Scientist: The target is the DUF4806 domain-containing protein from Schistosoma.

Its sequence is: MKLVLSKFTDRQDPRQFDCGLSSQQFPLSSEEELGTLDACLEHKDVRDRFMAMLTRLMDDDPKTSMRYILSYIMKPEVAINFTLLGTSSKRAIQKCRFYSCARSALTNRFLSSSINEKDLAKLYDMATQSYFHDMRDKVQKRHRRNKEHEQSFVIKDITNSQELFDFP

The starting minibinder is: MSEEEKEIVDEIVEELYDLIFFAIMEYIKNGNTEEDRQVVLSLMQIFKEFMEENGLDPKEKMNFFEWLIS

Here is the predicted structure of the unmutated complex.
């Protein structure tokens, strides 16, 4: 986490104008921050800088690169509010400007004579849907461990009290 | 339909959607076998019928599944 943030704070593009992106702390910790980013991406100069940032996050594989991008942009607690297409209670990430930017940046990187835009789009959307499922699972497992830890802590406190009585 | 019933329906839709998505990933991983394809198509039909029976529009999600297996 700290290393990835250092990469962003170290980079200055001399063609960039001052904008909200330089003050953003990725990964974003709320839907409100994500909404602010999305509004900023309405402006081309902001989009160009954002896509340059995303390009530096990429791996040699489009699916892995999409997962790196998503995990850099948002914390798991934000990600659980999204799916690719949306539900009645969850937002559709395909309607967000930052997702369009990510797909464009990935296509710029990975389009070739051996793989077309349609096939790349399948890889991105599969990786994205899988990512949101994994983030939902990760947050649920964290909640279960917290419950088990609290229960274990209570049992441990009772045991420690019995140990005190054993001394005298 | 009550709010509690809507929440239960939405939860089932999400679970079925995830099940079908991962069935499609297995279908692709295992080389697009006819056996795996038939499993996927059967799950997709169940999903479509469940959504329609509960007044929900399955079109966008069905189009996504069909696109993935095309």
């Amino acid at each position: 986490m700290k290393l990835v943030l250092s990469k962003f704070t170290d980079r200055q593009d001399p063609r960039q104008f001052d904008c909200g992106l330089s003050s953003q702390q990725f990964p974003l910790s709320s839907e409100e921050e994500l909404g602010t980013l999305d509004a900023c991406l309405e402006h081309k100069d902001v989009r160009d800088r954002f896509m340059a940032m995303l390009t530096r996050l990429m791996d040699d594989d489009p699916k892995t690169s999409m997962r790196y991008i998503l995990s850099y942009i948002m914390k798991p607690e934000v990600a659980i509010n999204f799916t690719l297409l949306g539900t009645s209670s969850k937002r559709a990430i395909q309607k967000c400007r930052f997702y369009s930017c990510a797909r464009s940046a990935l296509t710029n990187r990975f389009l070739s004579s051996s793989i077309n835009e349609k096939d790349l789009a399948k890889l991105y959307d599969m990786a994205t849907q899988s990512y949101f499922h994994d983030m939902r699972d990760k947050v649920q497992k964290r909640h279960r461990r917290n419950k088990e830890h609290e229960q274990s802590f209570v049992i441990k406190d009772i045991t420690n009290s019995q140990e005190l009585f054993d001394f005298p | 339909m009550s709010e509690e019933e809507k929440e239960i329906v939405d939860e089932i839709v999400e679970e079925l959607y995830d099940l079908i998505f991962f069935a499609i990933m297995e279908y692709i991983k295992n080389g697009n076998t006819e056996e795996d394809r038939q499993v996927v198509l059967s799950l997709m039909q169940i999903f479509k019928e469940f959504m329609e029976e509960n007044g929900l529009d399955p079109k966008e999600k069905m189009n996504f599944f069909e696109w993935l297996i095309s």

All structures and binding effects here are computed estimates, which experiments would have to confirm. In the first trial, what does the binder substitution D18T do?

Colleague: It scores below the starting design. Asp18, on the binder's first helix, rests against the target's His133 and forms a salt bridge with its Arg136. The variant has no reliable bound pose, but threonine lacks the charge for that bridge, a likely cost. The start remains the parent sequence, the best so far and the basis for the next trial.

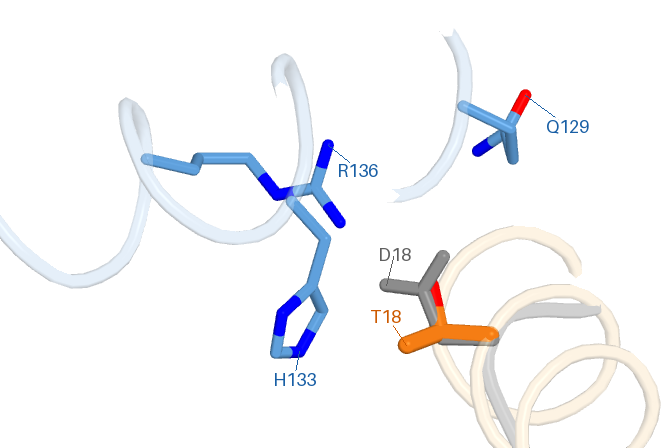
D18T overlaid on the parent's pose, with the old side chain gray, the new one orange and target residues Gln129, His133 and Arg136 blue. In every panel, a dashed line is a polar contact in that particular model; only those that persist from model to model count as bonds in the text.

Scientist: How does F21Y fare?

Colleague: It is predicted to weaken binding. Phe21, also on helix 1, lies against the target's Met126, Gln129 and Ser130. Tyrosine's placement is uncertain, but there may be no room for its extra hydroxyl.

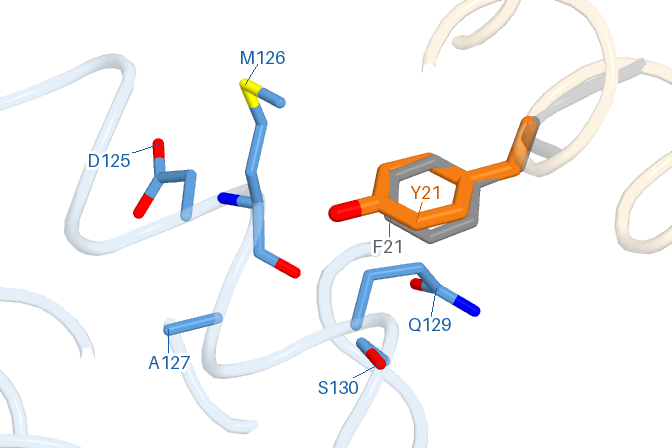
F21Y overlaid on the parent's pose, near target Met126, Gln129 and Ser130.

Scientist: What about L68V, on helix 3?

Colleague: That scores below the parent sequence. The binder's Leu68 makes a nonpolar contact with the target's Met126. Valine is shorter and branches close to the backbone, so it may not reach, though its contacts cannot be assigned reliably.

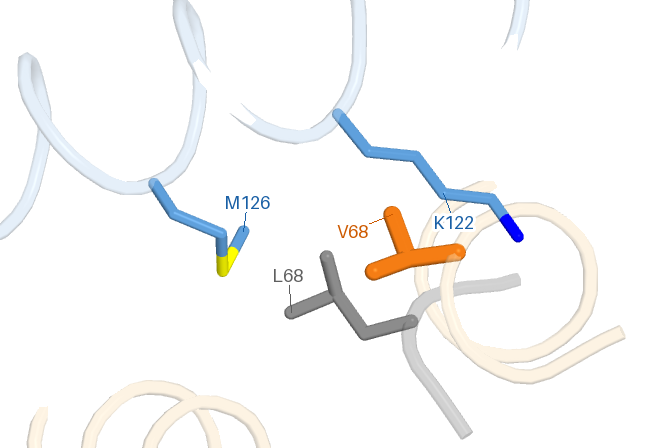
L68V beside target Lys122 and Met126.

Scientist: And L68D at the same position?

Colleague: Aspartate is also predicted to weaken binding, and yields no dependable pose. It would put a short, charged group by the target's Met126. Both results suggest that this position needs leucine's nonpolar reach.

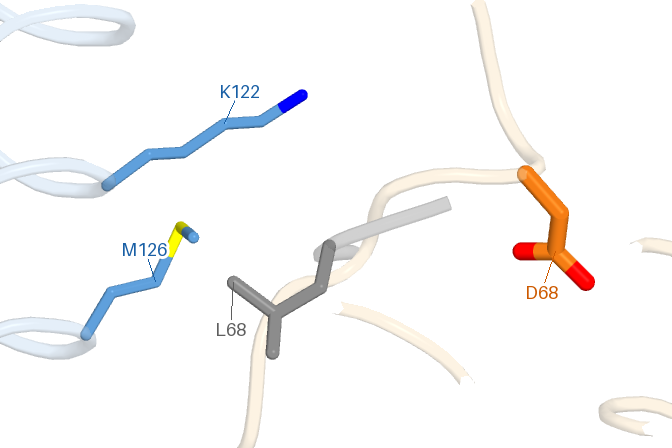
L68D overlaid on the parent's pose, with target Lys122 and Met126.

Scientist: What happens with Y17H?

Colleague: The variant scores below the parent sequence. Tyr17, on helix 1, leans on the target's Leu85 and Gln129. Histidine's smaller, more polar ring probably covers that leucine less well, although the modelled complex is too uncertain to show it.

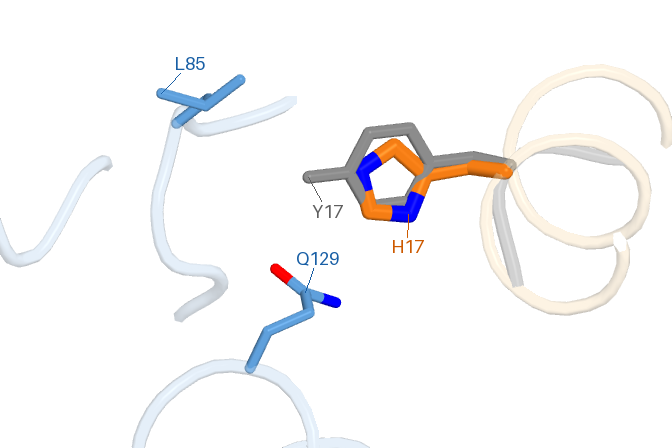
Y17H placed on the parent's pose, with target Leu85 and Gln129.

Scientist: How does the pair F21W+E60R do?

Colleague: Together they are predicted to weaken binding, with no clear docking arrangement. Tryptophan may crowd the site by the target's Met126 and Gln129. The binder's Glu60, on helix 3, touches target Leu85 and hydrogen bonds to target Gln94, and arginine changes both its charge and its length. Either substitution, or both, could be responsible.

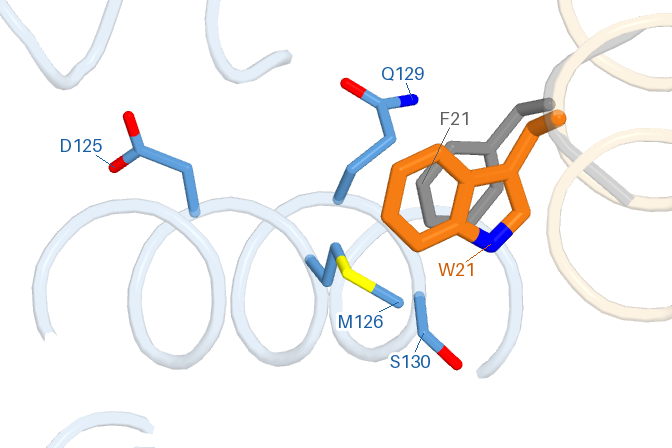
F21W placed on the parent's pose, with target Asp125, Met126, Gln129 and Ser130.

Scientist: What does I28Y give?

Colleague: It scores below the parent sequence. Ile28, further along helix 1, contacts the target's Met126. Where tyrosine would settle is unclear, but its polar hydroxyl may be poorly suited to this nonpolar contact.

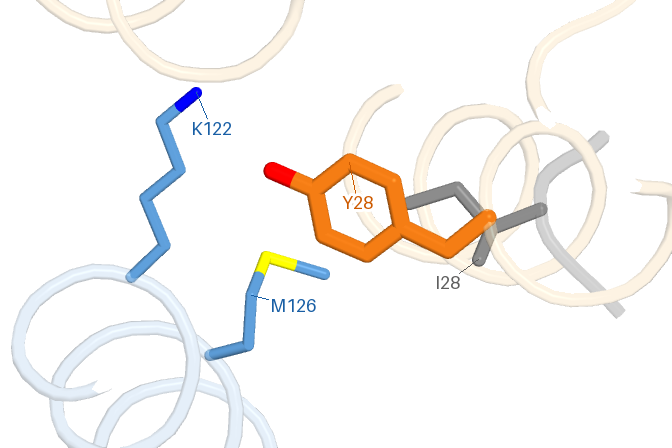
I28Y near target Lys122 and Met126.

Scientist: And the combination E14Y+S70E?

Colleague: It is predicted to weaken binding. Glu14, on helix 1, forms salt bridges with the target's Lys90 and Arg136, while Ser70, at the binder's tail, hydrogen bonds to target Lys122. Tyrosine trades charge for a bulky ring, and glutamate lengthens a small polar side chain. With no trustworthy pose and two changes, the cause stays open.

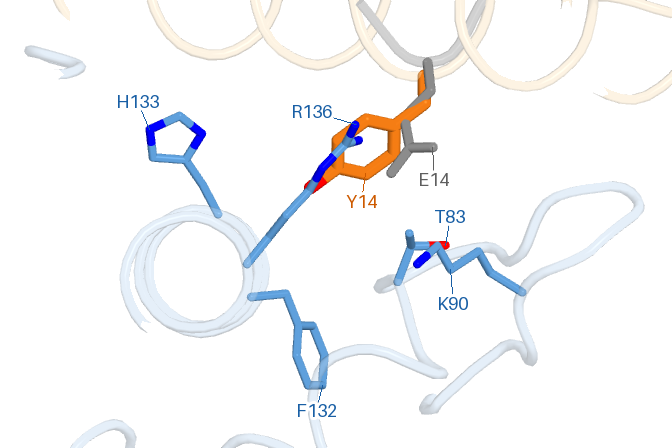
E14Y among target Thr83, Lys90, His133 and Arg136.

Scientist: What comes of Y17R+D18E?

Colleague: This pair scores below the parent sequence. Arginine removes the ring that meets the target's Leu85. Glutamate keeps the negative charge but extends it, perhaps disturbing the fit to target His133 and Arg136. The new contacts are uncertain, and neither substitution can be singled out.

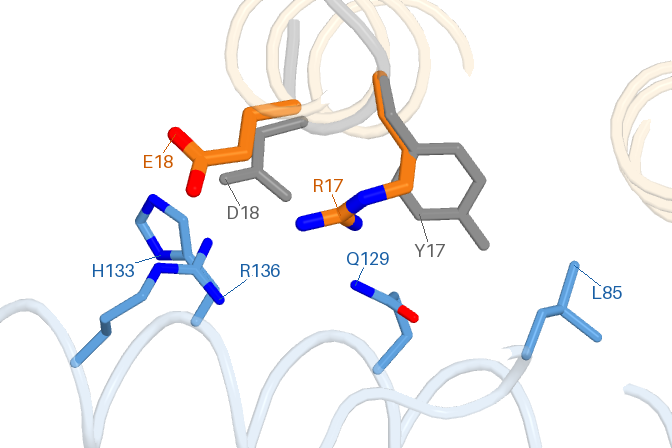
Y17R+D18E overlaid on the parent's pose, with target Leu85, Gln129, His133 and Arg136.

Scientist: How about S70W?

Colleague: Tryptophan there is predicted to weaken binding. It replaces the binder's small terminal serine, which hydrogen bonds to the target's Lys122. A large ring may disrupt that bond, though no convincing pose emerges to check this.

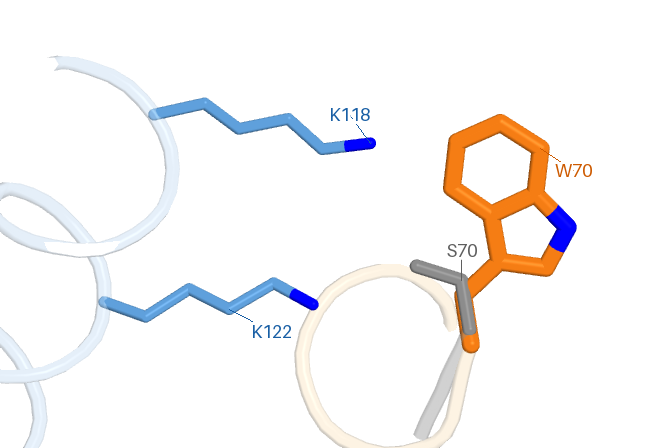
S70W placed on the parent's pose, with target Lys118 and Lys122.

Scientist: Where does Y17N+W67D land?

Colleague: It scores below the parent sequence and cannot be placed reliably. Trp67, on helix 3, spreads over the target's Ala121, Lys122 and Asp125, and its backbone hydrogen bonds to that lysine. Aspartate would give up the broad surface and might repel Asp125. Asparagine also removes the binder's ring at position 17, so the cost may be shared.

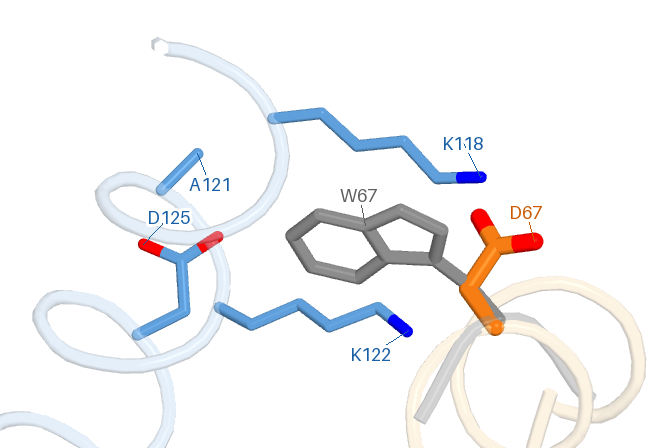
W67D overlaid on the parent's pose, with target Lys118, Ala121, Lys122 and Asp125.

Scientist: What is the effect of F22N?

Colleague: It is predicted to weaken binding. Phe22, on helix 1, sits against the target's His133. Small, polar asparagine probably cannot replace that contact between rings, though its own position is unresolved.

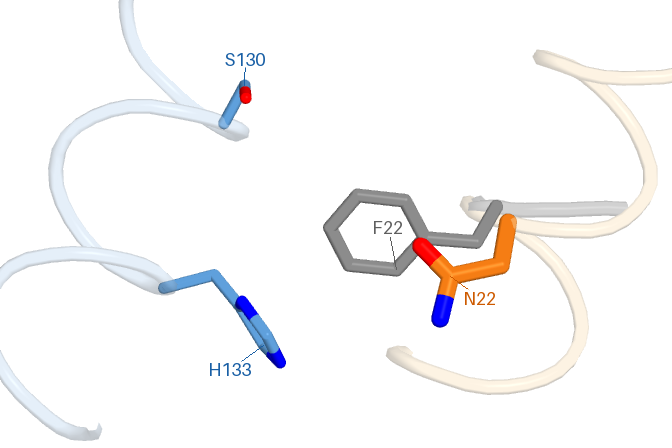
F22N placed on the parent's pose, with target Ser130 and His133.

Scientist: And F22Y?

Colleague: That too scores below the parent sequence, again without a dependable pose. Tyrosine keeps a ring to offer the target's His133, so aromatic character alone seems insufficient. The contacts do not explain why the hydroxyl is costly.

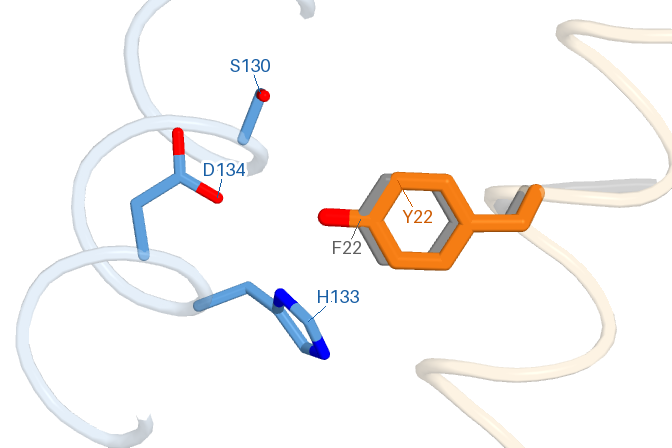
F22Y overlaid on the parent's pose, with target Ser130, His133 and Asp134.

Scientist: What does F21G do?

Colleague: Glycine is predicted to weaken binding, and leaves the docking uncertain. It removes the side chain that meets the target's Met126, Gln129 and Ser130, and may loosen the binder's helix. Since tyrosine also scores lower, as does tryptophan in its pair, phenylalanine seems a close fit here.

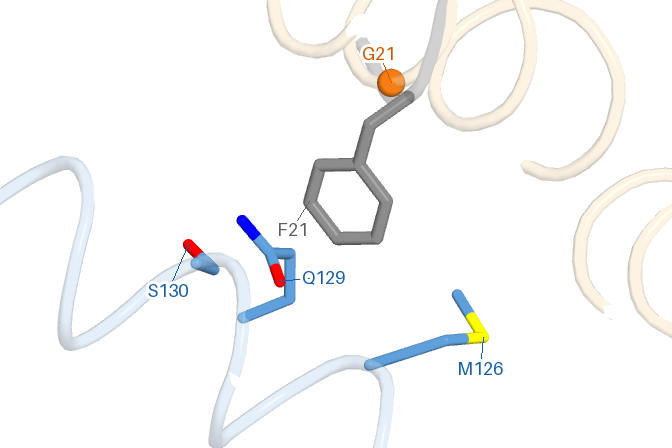
F21G placed on the parent's pose, with target Met126, Gln129 and Ser130.

Scientist: How does F64Y fare?

Colleague: It scores far above the parent sequence. Phe64, on helix 3, packs against the target's Leu84, Leu85 and Asp125. Tyrosine keeps those contacts and adds a hydrogen bond to Asp125. That plausibly explains the gain, since the ring suits the leucines while the hydroxyl finds a polar partner.

Elsewhere, the binder's Asp10 gains packing and a hydrogen bond with target Thr87, and shifts its bond with target Ser88 to the backbone. The binder's Tyr17 and Phe21 lose contact with target Gln129 and Ser130, respectively. F64Y is carried forward in the new parent sequence.

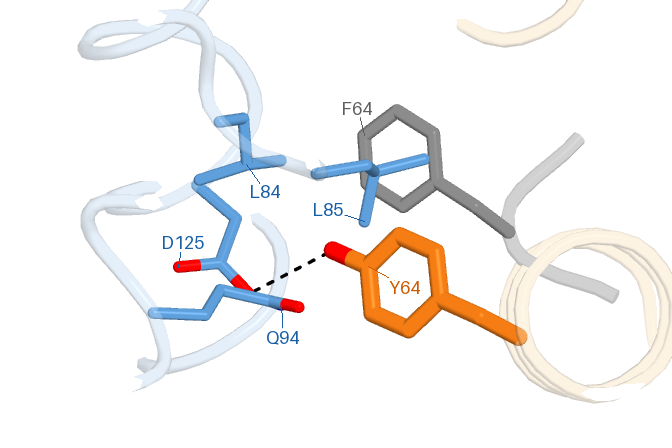
F64Y with target Leu84, Leu85, Gln94 and Asp125.

Scientist: What about I28F on that background?

Colleague: It is predicted to strengthen binding. Phe28 keeps isoleucine's contact with the target's Met126 and also reaches its Lys122, whose long hydrocarbon stem can support a ring. The binder's Tyr64 stops packing against target Asp125 but retains the hydrogen bond.

This suggests that the trouble with I28Y is the hydroxyl more than the bulk, although that trial has a different parent sequence. I28F is kept alongside F64Y.

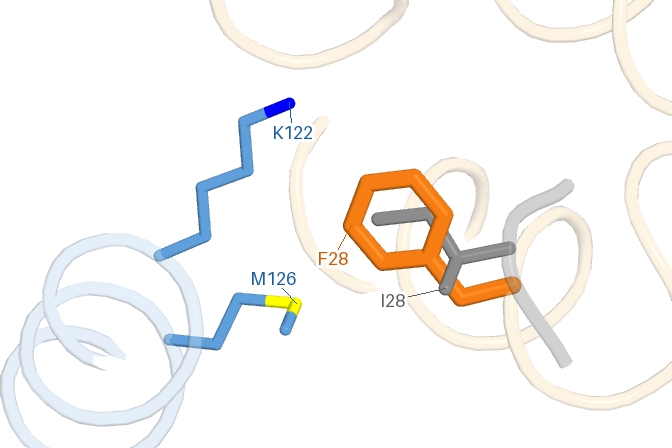
I28F near target Lys122 and Met126.

Scientist: What happens with D18Y?

Colleague: The variant scores far below the parent sequence. In that parent, the binder's Asp18 hydrogen bonds to the target's Gln129 and His133, rests against the histidine and forms a salt bridge with target Arg136. A large, neutral ring is unlikely to sustain this compact network, and no reliable pose is found.

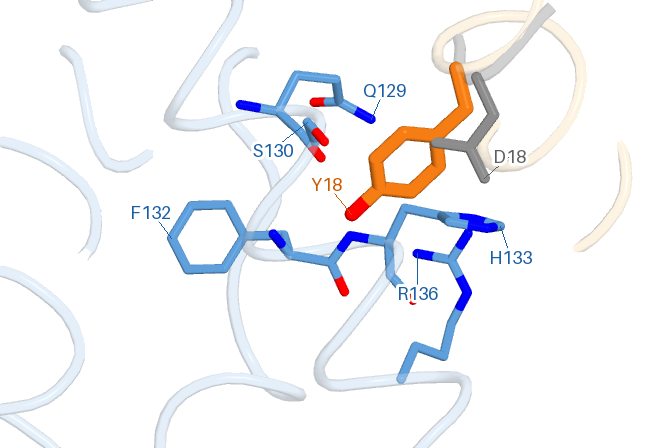
D18Y overlaid on the parent's pose, near target Gln129, His133 and Arg136.

Scientist: How does E14I+I24A do?

Colleague: The pair is predicted to strengthen binding. Both positions are on helix 1. Glu14 by now packs against the target's Thr83, Lys90 and Arg136, and isoleucine keeps that packing while giving up the salt bridges. Binder position 24 only grazes target Met126, as either isoleucine or alanine.

The binder's Tyr17 also gains contact with target Thr87, and its Phe28 with target Asp119. Its Asp10 trades packing against target Ser88 for a hydrogen bond, and loses a bond to the backbone of target Ser89.

Scientist: Does that make those salt bridges dispensable?

Colleague: In this combination, apparently. Isoleucine may suit the nonpolar stems of lysine and arginine, and alanine may steady the helix, but neither is tested alone, so neither gets the credit. Both join the parent sequence.

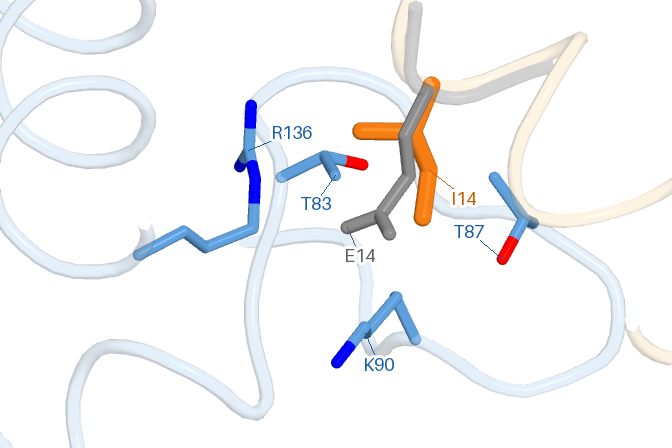
E14I among target Thr83, Thr87, Lys90 and Arg136.

Scientist: And D18G?

Colleague: It is predicted to weaken binding greatly. The binder's Gly18 only brushes the target's Gln129, losing aspartate's hydrogen bonds, its packing against target His133 and its salt bridge to target Arg136. Glycine may also destabilize the helix. Every replacement tried here scores lower, including glutamate in a pair, which suggests that aspartate's charge matters, and perhaps its length too.

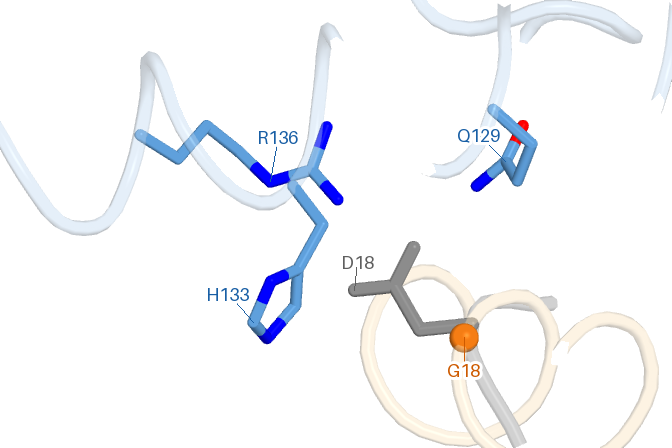
D18G with target Gln129, His133 and Arg136.

Scientist: Which design is best overall?

Colleague: The one carrying E14I+I24A+I28F+F64Y, which scores far above the start and has a confidently predicted interface.

Its sequence is: MSEEEKEIVDEIVIELYDLIFFAAMEYFKNGNTEEDRQVVLSLMQIFKEFMEENGLDPKEKMNYFEWLIS

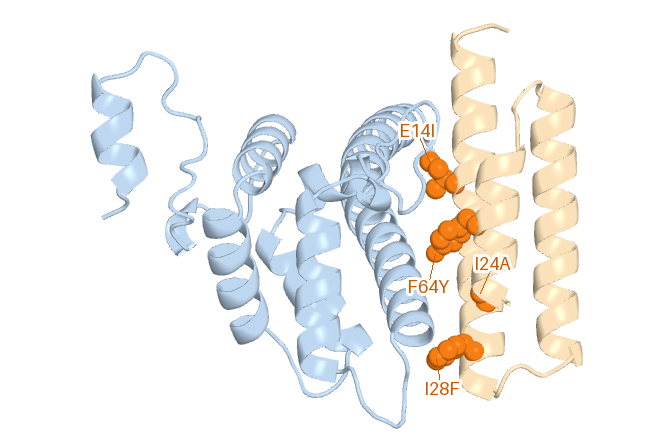
The whole final complex, with the target pale blue, the binder pale orange and the side chains that differ from the start as orange spheres.

Scientist: So what does this target want from a binder?

Colleague: The predictions favor a nonpolar, largely aromatic face with a few well-placed polar groups. On the binder's helix 1, Asp18 ties into the target's Gln129, His133 and Arg136, and Asp10, though never varied, hydrogen bonds to the target loop from Thr87 to Ser89. The binder's Tyr17 and Phe21 cover target Leu85, and its Phe21 and Phe28 meet target Met126. Position 14 can be nonpolar, at least as isoleucine paired with Ala24.

On helix 3, they favor Tyr64, with its ring against the target's Leu84 and Leu85 and its hydroxyl bonded to target Asp125. A broad Trp67, a nonpolar Leu68 and a small terminal Ser70 then gather around the target's Lys122.

They argue against replacing the binder's Asp18, shrinking its side chains at 17, 21, 22 or 68, or putting a bulky ring at 70. They also disfavor tyrosine at 21, 22 and 28 in the starting design. An added hydroxyl is favored only at 64, where the model gives it a hydrogen bond partner.